# Nanobody mutations against a cyclic nucleotide-binding domain-containing protein

The target was a cyclic nucleotide-binding domain-containing protein from the Bacteroidota/Chlorobiota group.

Target sequence, possibly a single domain: MKNLQFDYFLNDENNVEIEFTEVVHEHCATKIYKKGTLISTAGETFHNILFVKKGLLRQYYIDEKGKESILHFAPENWLISDRASSCFHQPSMYDIEALEDTTVMVITPEIIEKISEKNPEFATFNQNLLHRHIHTLQKRITMLQAFTAEQRYLDFIKTYPDILMRVPQSMVASYLGITPETLSRVRRELVTKHKNASS

Starting nanobody, numbered sequentially rather than by an antibody scheme: DVQLVESGGGLVQPGGSLRLSCAASGFTFSNYQMGWFRQAPGKEREFIGTINFLVDVPWYAVSEKGRFTISRDNSKNTLYLQMNSLRPEDTAVYYCARGGDDGLGFNFEYWGQGTLVTVSS

Predicted complex (target, then binder):
Amino acid sequence: MKNLQFDYFLNDENNVEIEFTEVVHEHCATKIYKKGTLISTAGETFHNILFVKKGLLRQYYIDEKGKESILHFAPENWLISDRASSCFHQPSMYDIEALEDTTVMVITPEIIEKISEKNPEFATFNQNLLHRHIHTLQKRITMLQAFTAEQRYLDFIKTYPDILMRVPQSMVASYLGITPETLSRVRRELVTKHKNASS
Amino acid sequence: DVQLVESGGGLVQPGGSLRLSCAASGFTFSNYQMGWFRQAPGKEREFIGTINFLVDVPWYAVSEKGRFTISRDNSKNTLYLQMNSLRPEDTAVYYCARGGDDGLGFNFEYWGQGTLVTVSS
């Protein structure tokens, strides 16, 4: 039996683990959200984990001036949660929005506990997912602090080849921590370099 | 003159494999986004996937994950579609398409004539 891969949680760098969906399917409700639906808004308590079966979610912060900053995207086989809200009973800082008609499985803390009781290997698997999540966050911090805009863009198209086709360039720029104008310039420069090297 | 010529189609049994080729001419192949589409009888043309020219990373429509592989060989001006574990539902005319050269990759404006793939026992 394949297990759910929780390393889809923020950044799925490897896509290497066995899907946990069959076990979760037996215990979890399915919900469908239409494009544009706000599944959760900042200030609300959000306890659940969402596993994306089909569609695309984003999780983002809105500052006092209304500027959006994207924390991450969740395409198919990714998880979204809010650890502060789910683990510490704090209001979430983030909105969660469906960018496409999206089908999710809703995973409650109660269901995770029940699965862990019946599947001892799940507890170990879940602990390893948390370690991988920490590693992913450290890499993202390093990227935002030390990488050039060009390096960020190249890494993005390797990691998320489908997101470029599914969202506006302004959202890609927000995720990368650069302006849309900078993103456009970097893309044009990369194309020019490629054409010169290919000639 | 821009030309895209697909080949490698044919009759194959369920569970089989085929490799489609698209020979490109009349443009600098390595500078363009390339993609594959298909059209089953009586259905609309369906996007299969595309391959980025800046990093050579393919992207696939969700329904085709794991069975199909897109690759390109810039030295031969050729785009490939490797299809494995073929099903009767994969029966269609398969089209090669040229996208943009600006890094956005969405403007599939030029198309080949297509190659027929039939999957039946």

Nothing was measured at the bench, so all structures and effects on binding here are computed predictions.

## The loops around target Met165 and His194

Candidate 1 combined Phe29→Leu and Ser30→Gly in CDR1 with Phe106→Tyr in CDR3. Phe29 had no lasting target contact, Ser30 hydrogen-bonded to target Ser198 and, through its backbone, to His194, and Phe106 rested against target Met165. The prediction put it about level with the starting design, which remained the running best.

Gly30 kept only the backbone bond, while Tyr106 touched target Leu164 as well as Met165. Other contacts formed elsewhere, but binder Asp101 lost its salt bridge to target Lys195. Gains and losses may have cancelled.

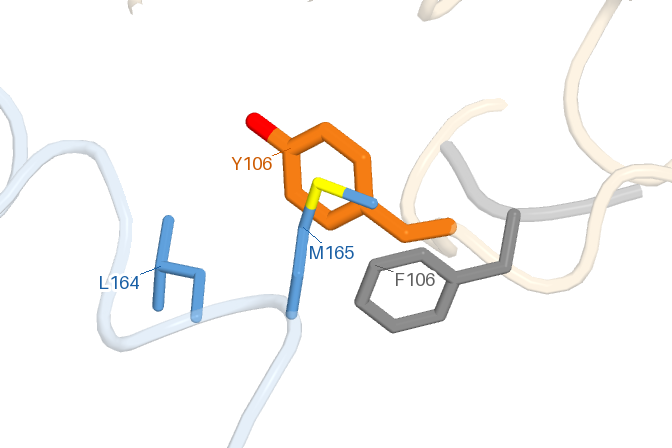
Phe106→Tyr beside target Leu164 and Met165, with the old side chain gray, the new one orange and target residues blue. Throughout, dashed lines are the polar contacts of just the one model drawn; the description keeps to bonds found in a majority of the models.

Candidate 2 made Thr50→Phe in CDR2, where threonine had no regular partner on the target. It came out ahead in the prediction and became the running best. Phe50 lay against target Met165. The larger ring probably spanned a gap that threonine could not, and methionine's flexible, sulfur-containing side chain is a good partner for aromatic groups.

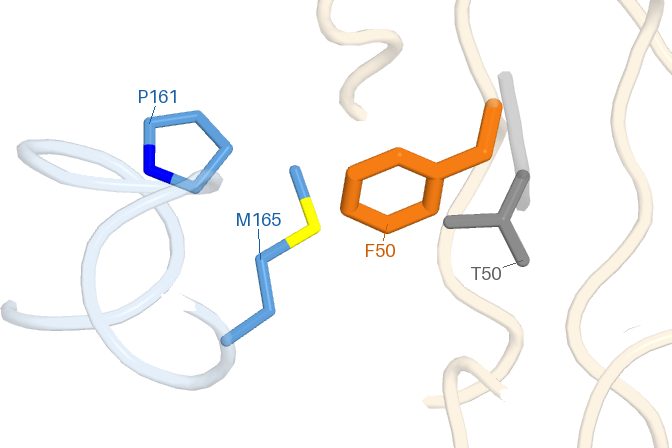
Thr50→Phe with target Pro161 and Met165.

## CDR1 and CDR3 near target Lys195

Candidate 3 carried Asn31→Leu, replacing a residue that leaned on target Lys195 and hydrogen-bonded to target Ser198. It fell far behind in the prediction. The nanobody could not be placed reliably, so no new contacts could be read. Leucine is close to asparagine in size but its side chain cannot hydrogen-bond, which suggests that polarity mattered here.

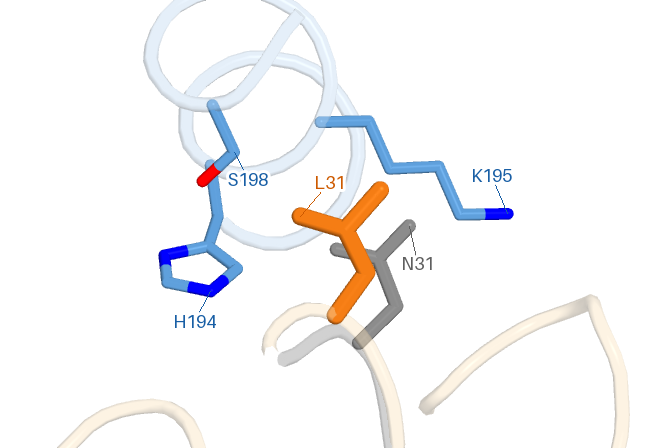
Asn31→Leu with target His194, Lys195 and Ser198.

Candidate 4 brought together Asn31→Arg, Asp101→Thr and Asp102→Glu. Asn31 touched target Lys195 and Ser198, Asp101 held that lysine by a salt bridge and a backbone hydrogen bond, and the Asp102 backbone bonded to target Arg187. The prediction left it far behind the running best, without a dependable binding pose. Removing a negative charge and adding a positive one near the lysine may have been unfavorable, but no single mutation could be blamed.

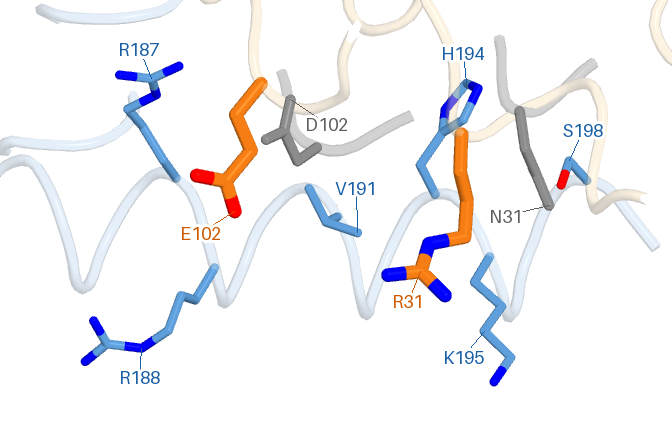
Asn31→Arg and Asp102→Glu among target residues including Arg187, Lys195 and Ser198.

## Loop positions outside the contact surface

Candidate 5 introduced Phe29→Val, Pro58→Thr and Glu109→Asp, one in each CDR. None of the old residues touched the target consistently. This set came out ahead in the prediction, and all three mutations joined Phe50 in the running best.

The new residues also stayed off the target, and some contacts disappeared, including the bond from binder Ser30 to target Ser198. The contacts did not explain the gain. A change in loop shape was possible, though the share of each mutation was unknown.

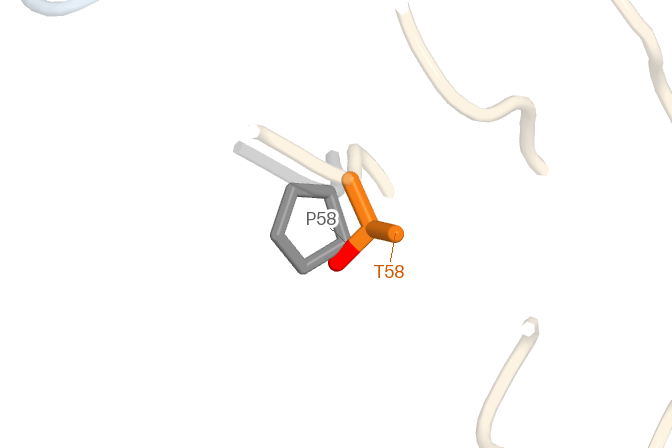
Pro58→Thr, with no target residue near enough to draw.

## The helical surfaces around target Ile157, Arg187 and Lys195

Candidate 6 made Val55→Phe in CDR2, where valine sat against target Ile157 and Lys158. It landed far behind in the prediction, and no trustworthy complex emerged. Both side chains are nonpolar, so the likelier problem was shape: the ring may have been too bulky to fit against this helix.

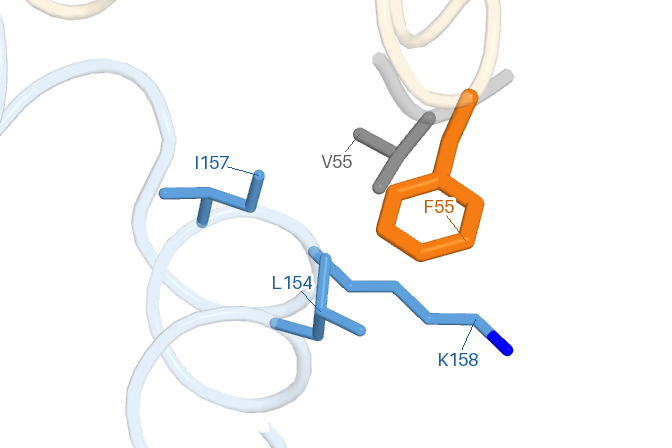
Val55→Phe with target Leu154, Ile157 and Lys158.

Candidate 7 combined Asn31→Phe, Phe50→Thr and Leu104→Gly. On the target, Asn31 touched Lys195 and Ser198, Phe50 covered Pro161 and Met165, and Leu104 met Arg187 and Val191. In the prediction it trailed far behind, with its placement unresolved. A nonpolar residue at 31 and threonine at 50 had each been the poorer option in single comparisons, and glycine removed the side chain at 104, so several losses probably added up.

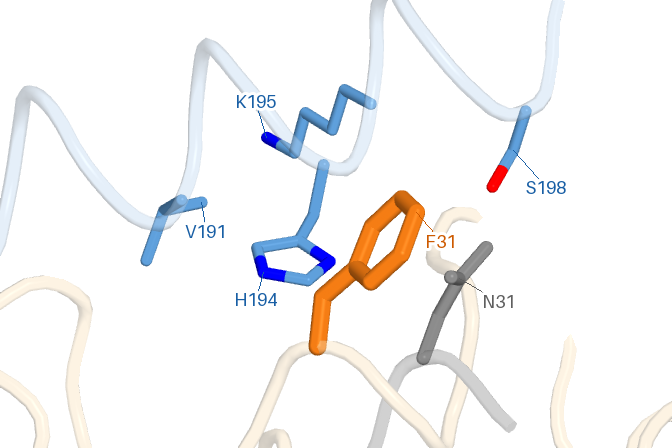
Asn31→Phe with target Val191, His194, Lys195 and Ser198.

Candidate 8 tried Val55→Gly, again changing the partner of target Ile157 and Lys158. It came out behind in the prediction. Gly55 made no persistent contact, and the interface shifted: binder Val57 reached target Ile157, while binder Asn31 lost its bond to target Ser198. Together with the phenylalanine result, this suggested that position 55 needed a compact side chain that reached the helix without crowding it.

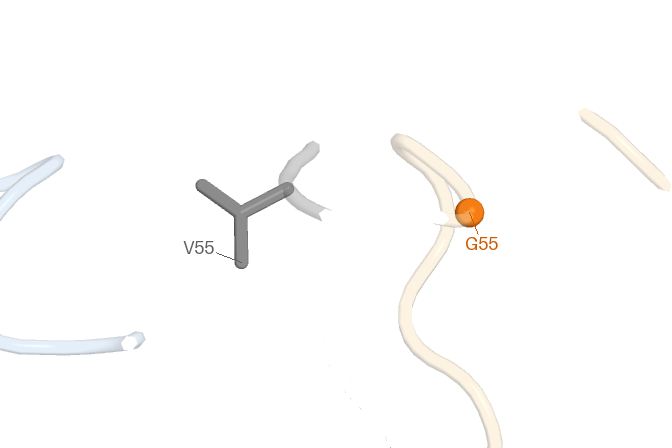
Val55→Gly, with the old binder laid onto the new pose and no target residue close enough to draw.

Candidate 9 carried Leu104→Ile in CDR3, where leucine lay against target Arg187 and Val191. The prediction placed it ahead, and Ile104 was carried forward in the running best.

Isoleucine kept target Arg187 and traded Val191 for Leu164 and Gln169. Binder Asp101 gained a salt bridge to target Lys195, while binder Phe50 drew away from target Met165. Leucine and isoleucine have the same atoms, so the benefit probably came from branching closer to the backbone, which may have seated the loop differently.

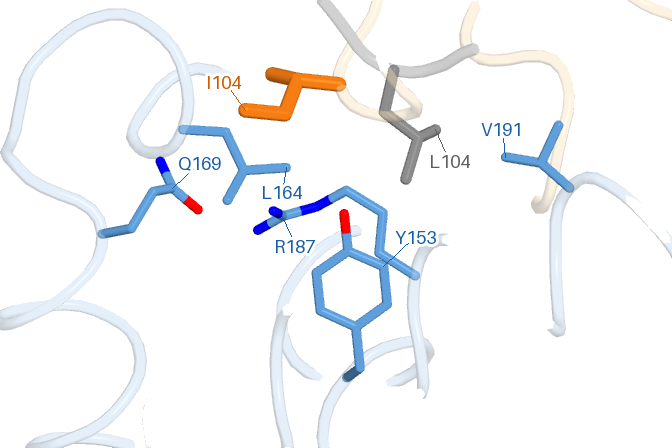
Leu104→Ile with target Tyr153, Leu164, Gln169, Arg187 and Val191.

## The contacts at target Pro161 and Ser198

Candidate 10 made Trp59→Asn in CDR2. The tryptophan stretched over target Pro161 and Asp162, in a loop, and Met165, in the adjoining helix. This candidate dropped far behind in the prediction and yielded no credible pose. A small polar amide probably could not replace the broad indole ring over the nonpolar proline and methionine.

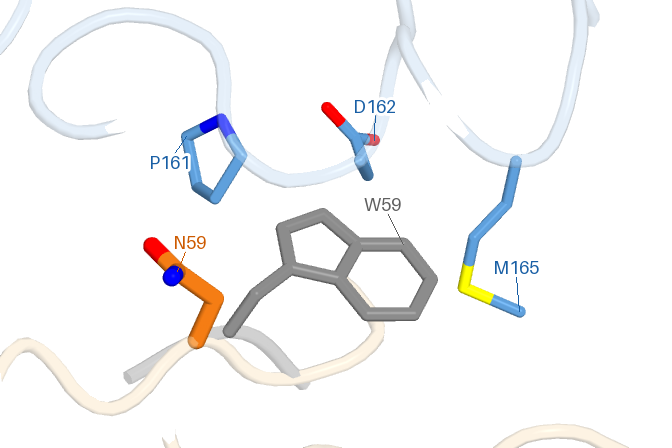
Trp59→Asn with target Pro161, Asp162 and Met165.

Candidate 11 introduced Asn31→Asp at the CDR1 contact with target Lys195 and Ser198. The predicted result was roughly a tie, and the running best kept asparagine. Asp31 preserved both interactions, and binder Tyr32 added a hydrogen bond to target Lys195. A short hydrogen-bond acceptor seemed sufficient here, with no evident benefit from a negative charge beside the lysine.

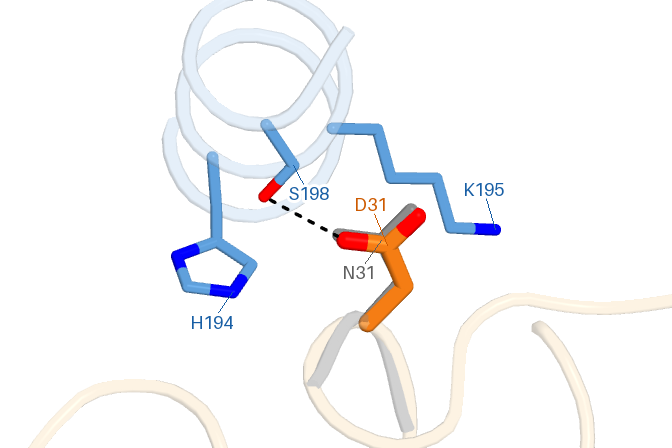
Asn31→Asp with target His194, Lys195 and Ser198.

## CDR3 against target Leu164

Candidate 12 carried Phe106→Pro, replacing a ring that touched target Leu164 and Met165. It finished behind the running best in the prediction. Pro106 reached only Met165, and that methionine regained binder Phe50 while losing binder Trp59. Proline offers less surface and restricts the backbone, and either could have spoiled the fit on this nonpolar patch.

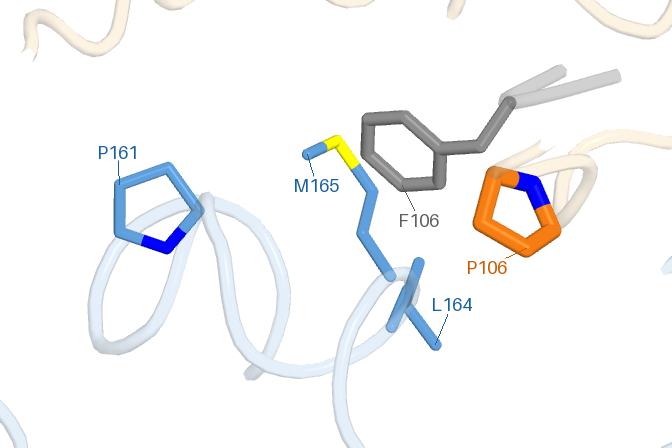
Phe106→Pro with target Pro161, Leu164 and Met165.

Candidate 13 made Ile104→Tyr, where isoleucine contacted target Leu164, Gln169 and Arg187. The prediction put it behind.

Tyr104 retained those partners and hydrogen-bonded to the target backbone at Leu164, Val167 and Gln169. The neighboring CDR3 backbone also gained bonds to target Arg187 and Tyr153. These richer contacts did not account for the result. Burying a hydroxyl or accommodating the ring may have cost more than the bonds returned.

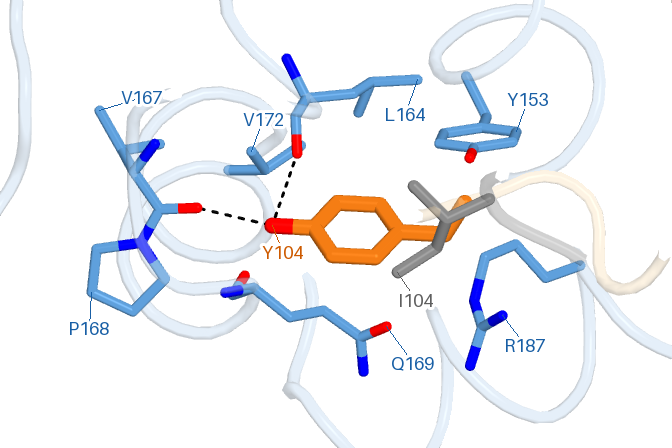
Ile104→Tyr among target residues including Leu164, Val167, Gln169 and Arg187.

## CDR2 between target Ile157 and His194

Candidate 14 tried Phe53→Leu at a position resting on target Val191 and His194. It came out behind in the prediction. Leu53 made a backbone hydrogen bond to His194 but lost the ring's packing, and binder Val55 parted from target Leu154. A flat aromatic face probably suited the histidine and valine better than a branched chain did.

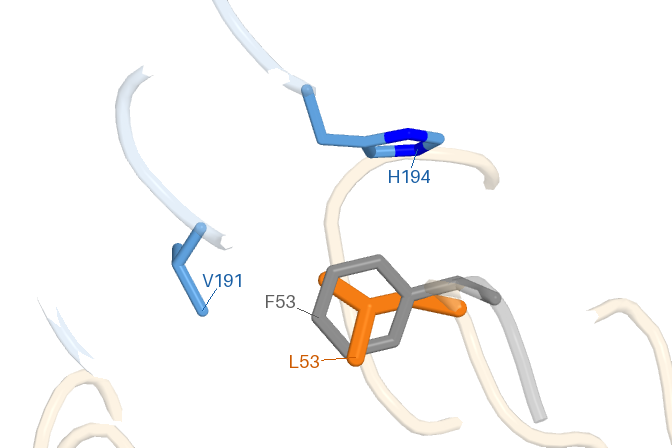
Phe53→Leu with target Val191 and His194.

Candidate 15 combined Asn52→Arg and Thr58→Ile in CDR2 with Gly103→Phe in CDR3. Asn52 sat against target Ile157, Thr58 only grazed target Pro161, and Gly103 brushed target Tyr153, Arg187 and Val191. It ended far behind in the prediction, with no convincing bound arrangement. Every mutation added bulk, so crowding was plausible, but their effects could not be separated.

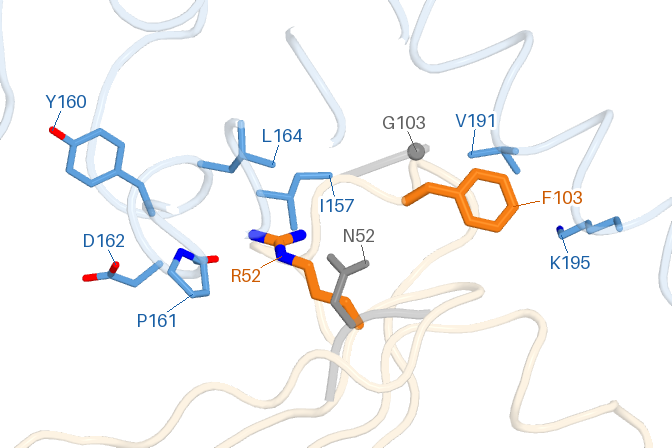
Asn52→Arg and Gly103→Phe laid onto the earlier design's pose, with target residues including Ile157, Pro161 and Val191.

Candidate 16 made Thr58→Met, altering the residue at the fringe of target Pro161. The prediction set it far behind the running best. Met58 found no stable partner, while binder Asp101 lost its salt bridge, binder Ile104 lost target Gln169, and binder Phe50 moved from target Pro161 to Met165. Such scattered changes suggested that position 58 acted indirectly, perhaps through the shape of CDR2.

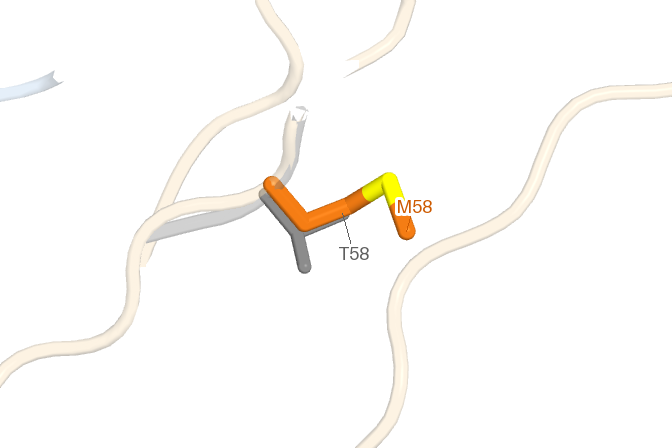
Thr58→Met, with no target residue within drawing distance.

Candidate 17 carried Leu54→His, where leucine nestled against target Leu190 and His194. It fell far behind in the prediction, and its position on the target was uncertain. A rigid, polar imidazole was probably a poor substitute in a leucine-to-leucine contact.

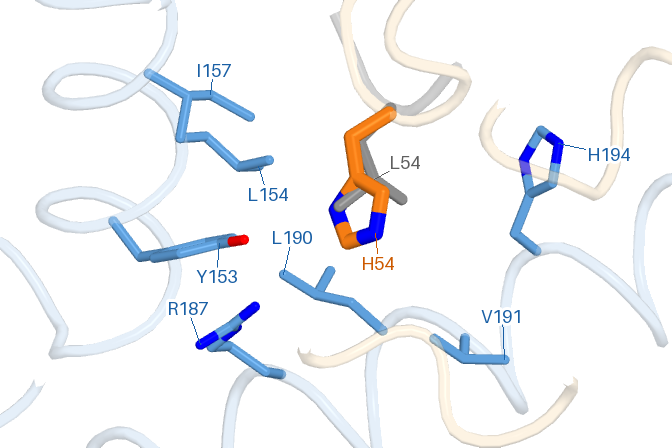
Leu54→His among target residues including Ile157, Leu190, Val191 and His194.

## The whole interface

The overall best was candidate 9, which carried Phe29→Val, Thr50→Phe, Pro58→Thr, Leu104→Ile and Glu109→Asp. It came out far ahead of the starting design in the prediction, although confidence in its modelled interface was only moderate.

Its sequence: DVQLVESGGGLVQPGGSLRLSCAASGFTVSNYQMGWFRQAPGKEREFIGFINFLVDVTWYAVSEKGRFTISRDNSKNTLYLQMNSLRPEDTAVYYCARGGDDGIGFNFDYWGQGTLVTVSS

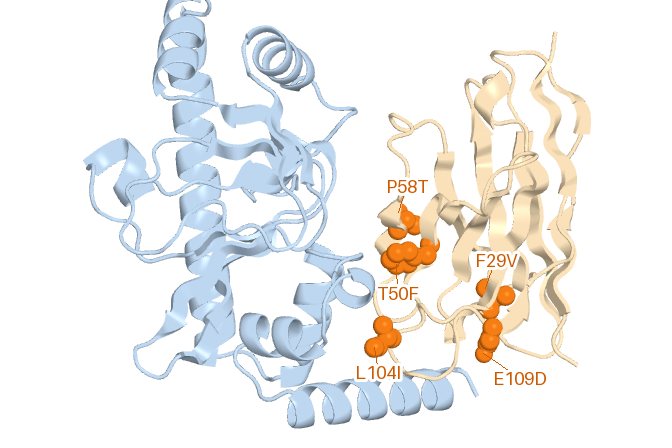
The whole final complex, with the target pale blue, the binder pale orange and side chains that differ from the start as orange spheres.

The predictions favored aromatic cover over the target patch formed by Pro161, Leu164 and Met165, supplied by binder Phe50, Trp59 and Phe106 alongside the untested framework residue Phe47. Against the target helices, they preferred an aromatic ring at binder position 53 by His194, leucine at 54 by Leu190, and a compact valine at 55 by Ile157. At binder position 104, facing target Leu164, Gln169 and Arg187, isoleucine was preferred to both leucine and tyrosine.

At the polar edge, the predictions favored asparagine or aspartate at binder position 31, bonded to target Ser198. The best design also paired binder Asp101 with target Lys195, though that residue was never mutated alone. Binder Val29, Thr58 and Asp109 were supported only as a group.

The binder changes to avoid, as predicted, were a nonpolar residue at 31, histidine at 54, a large ring or no side chain at 55, methionine at 58, and loss of the aromatic rings at 50, 53, 59 or 106. As tyrosine at 104 showed, extra hydrogen bonds alone were no guarantee of better predicted binding.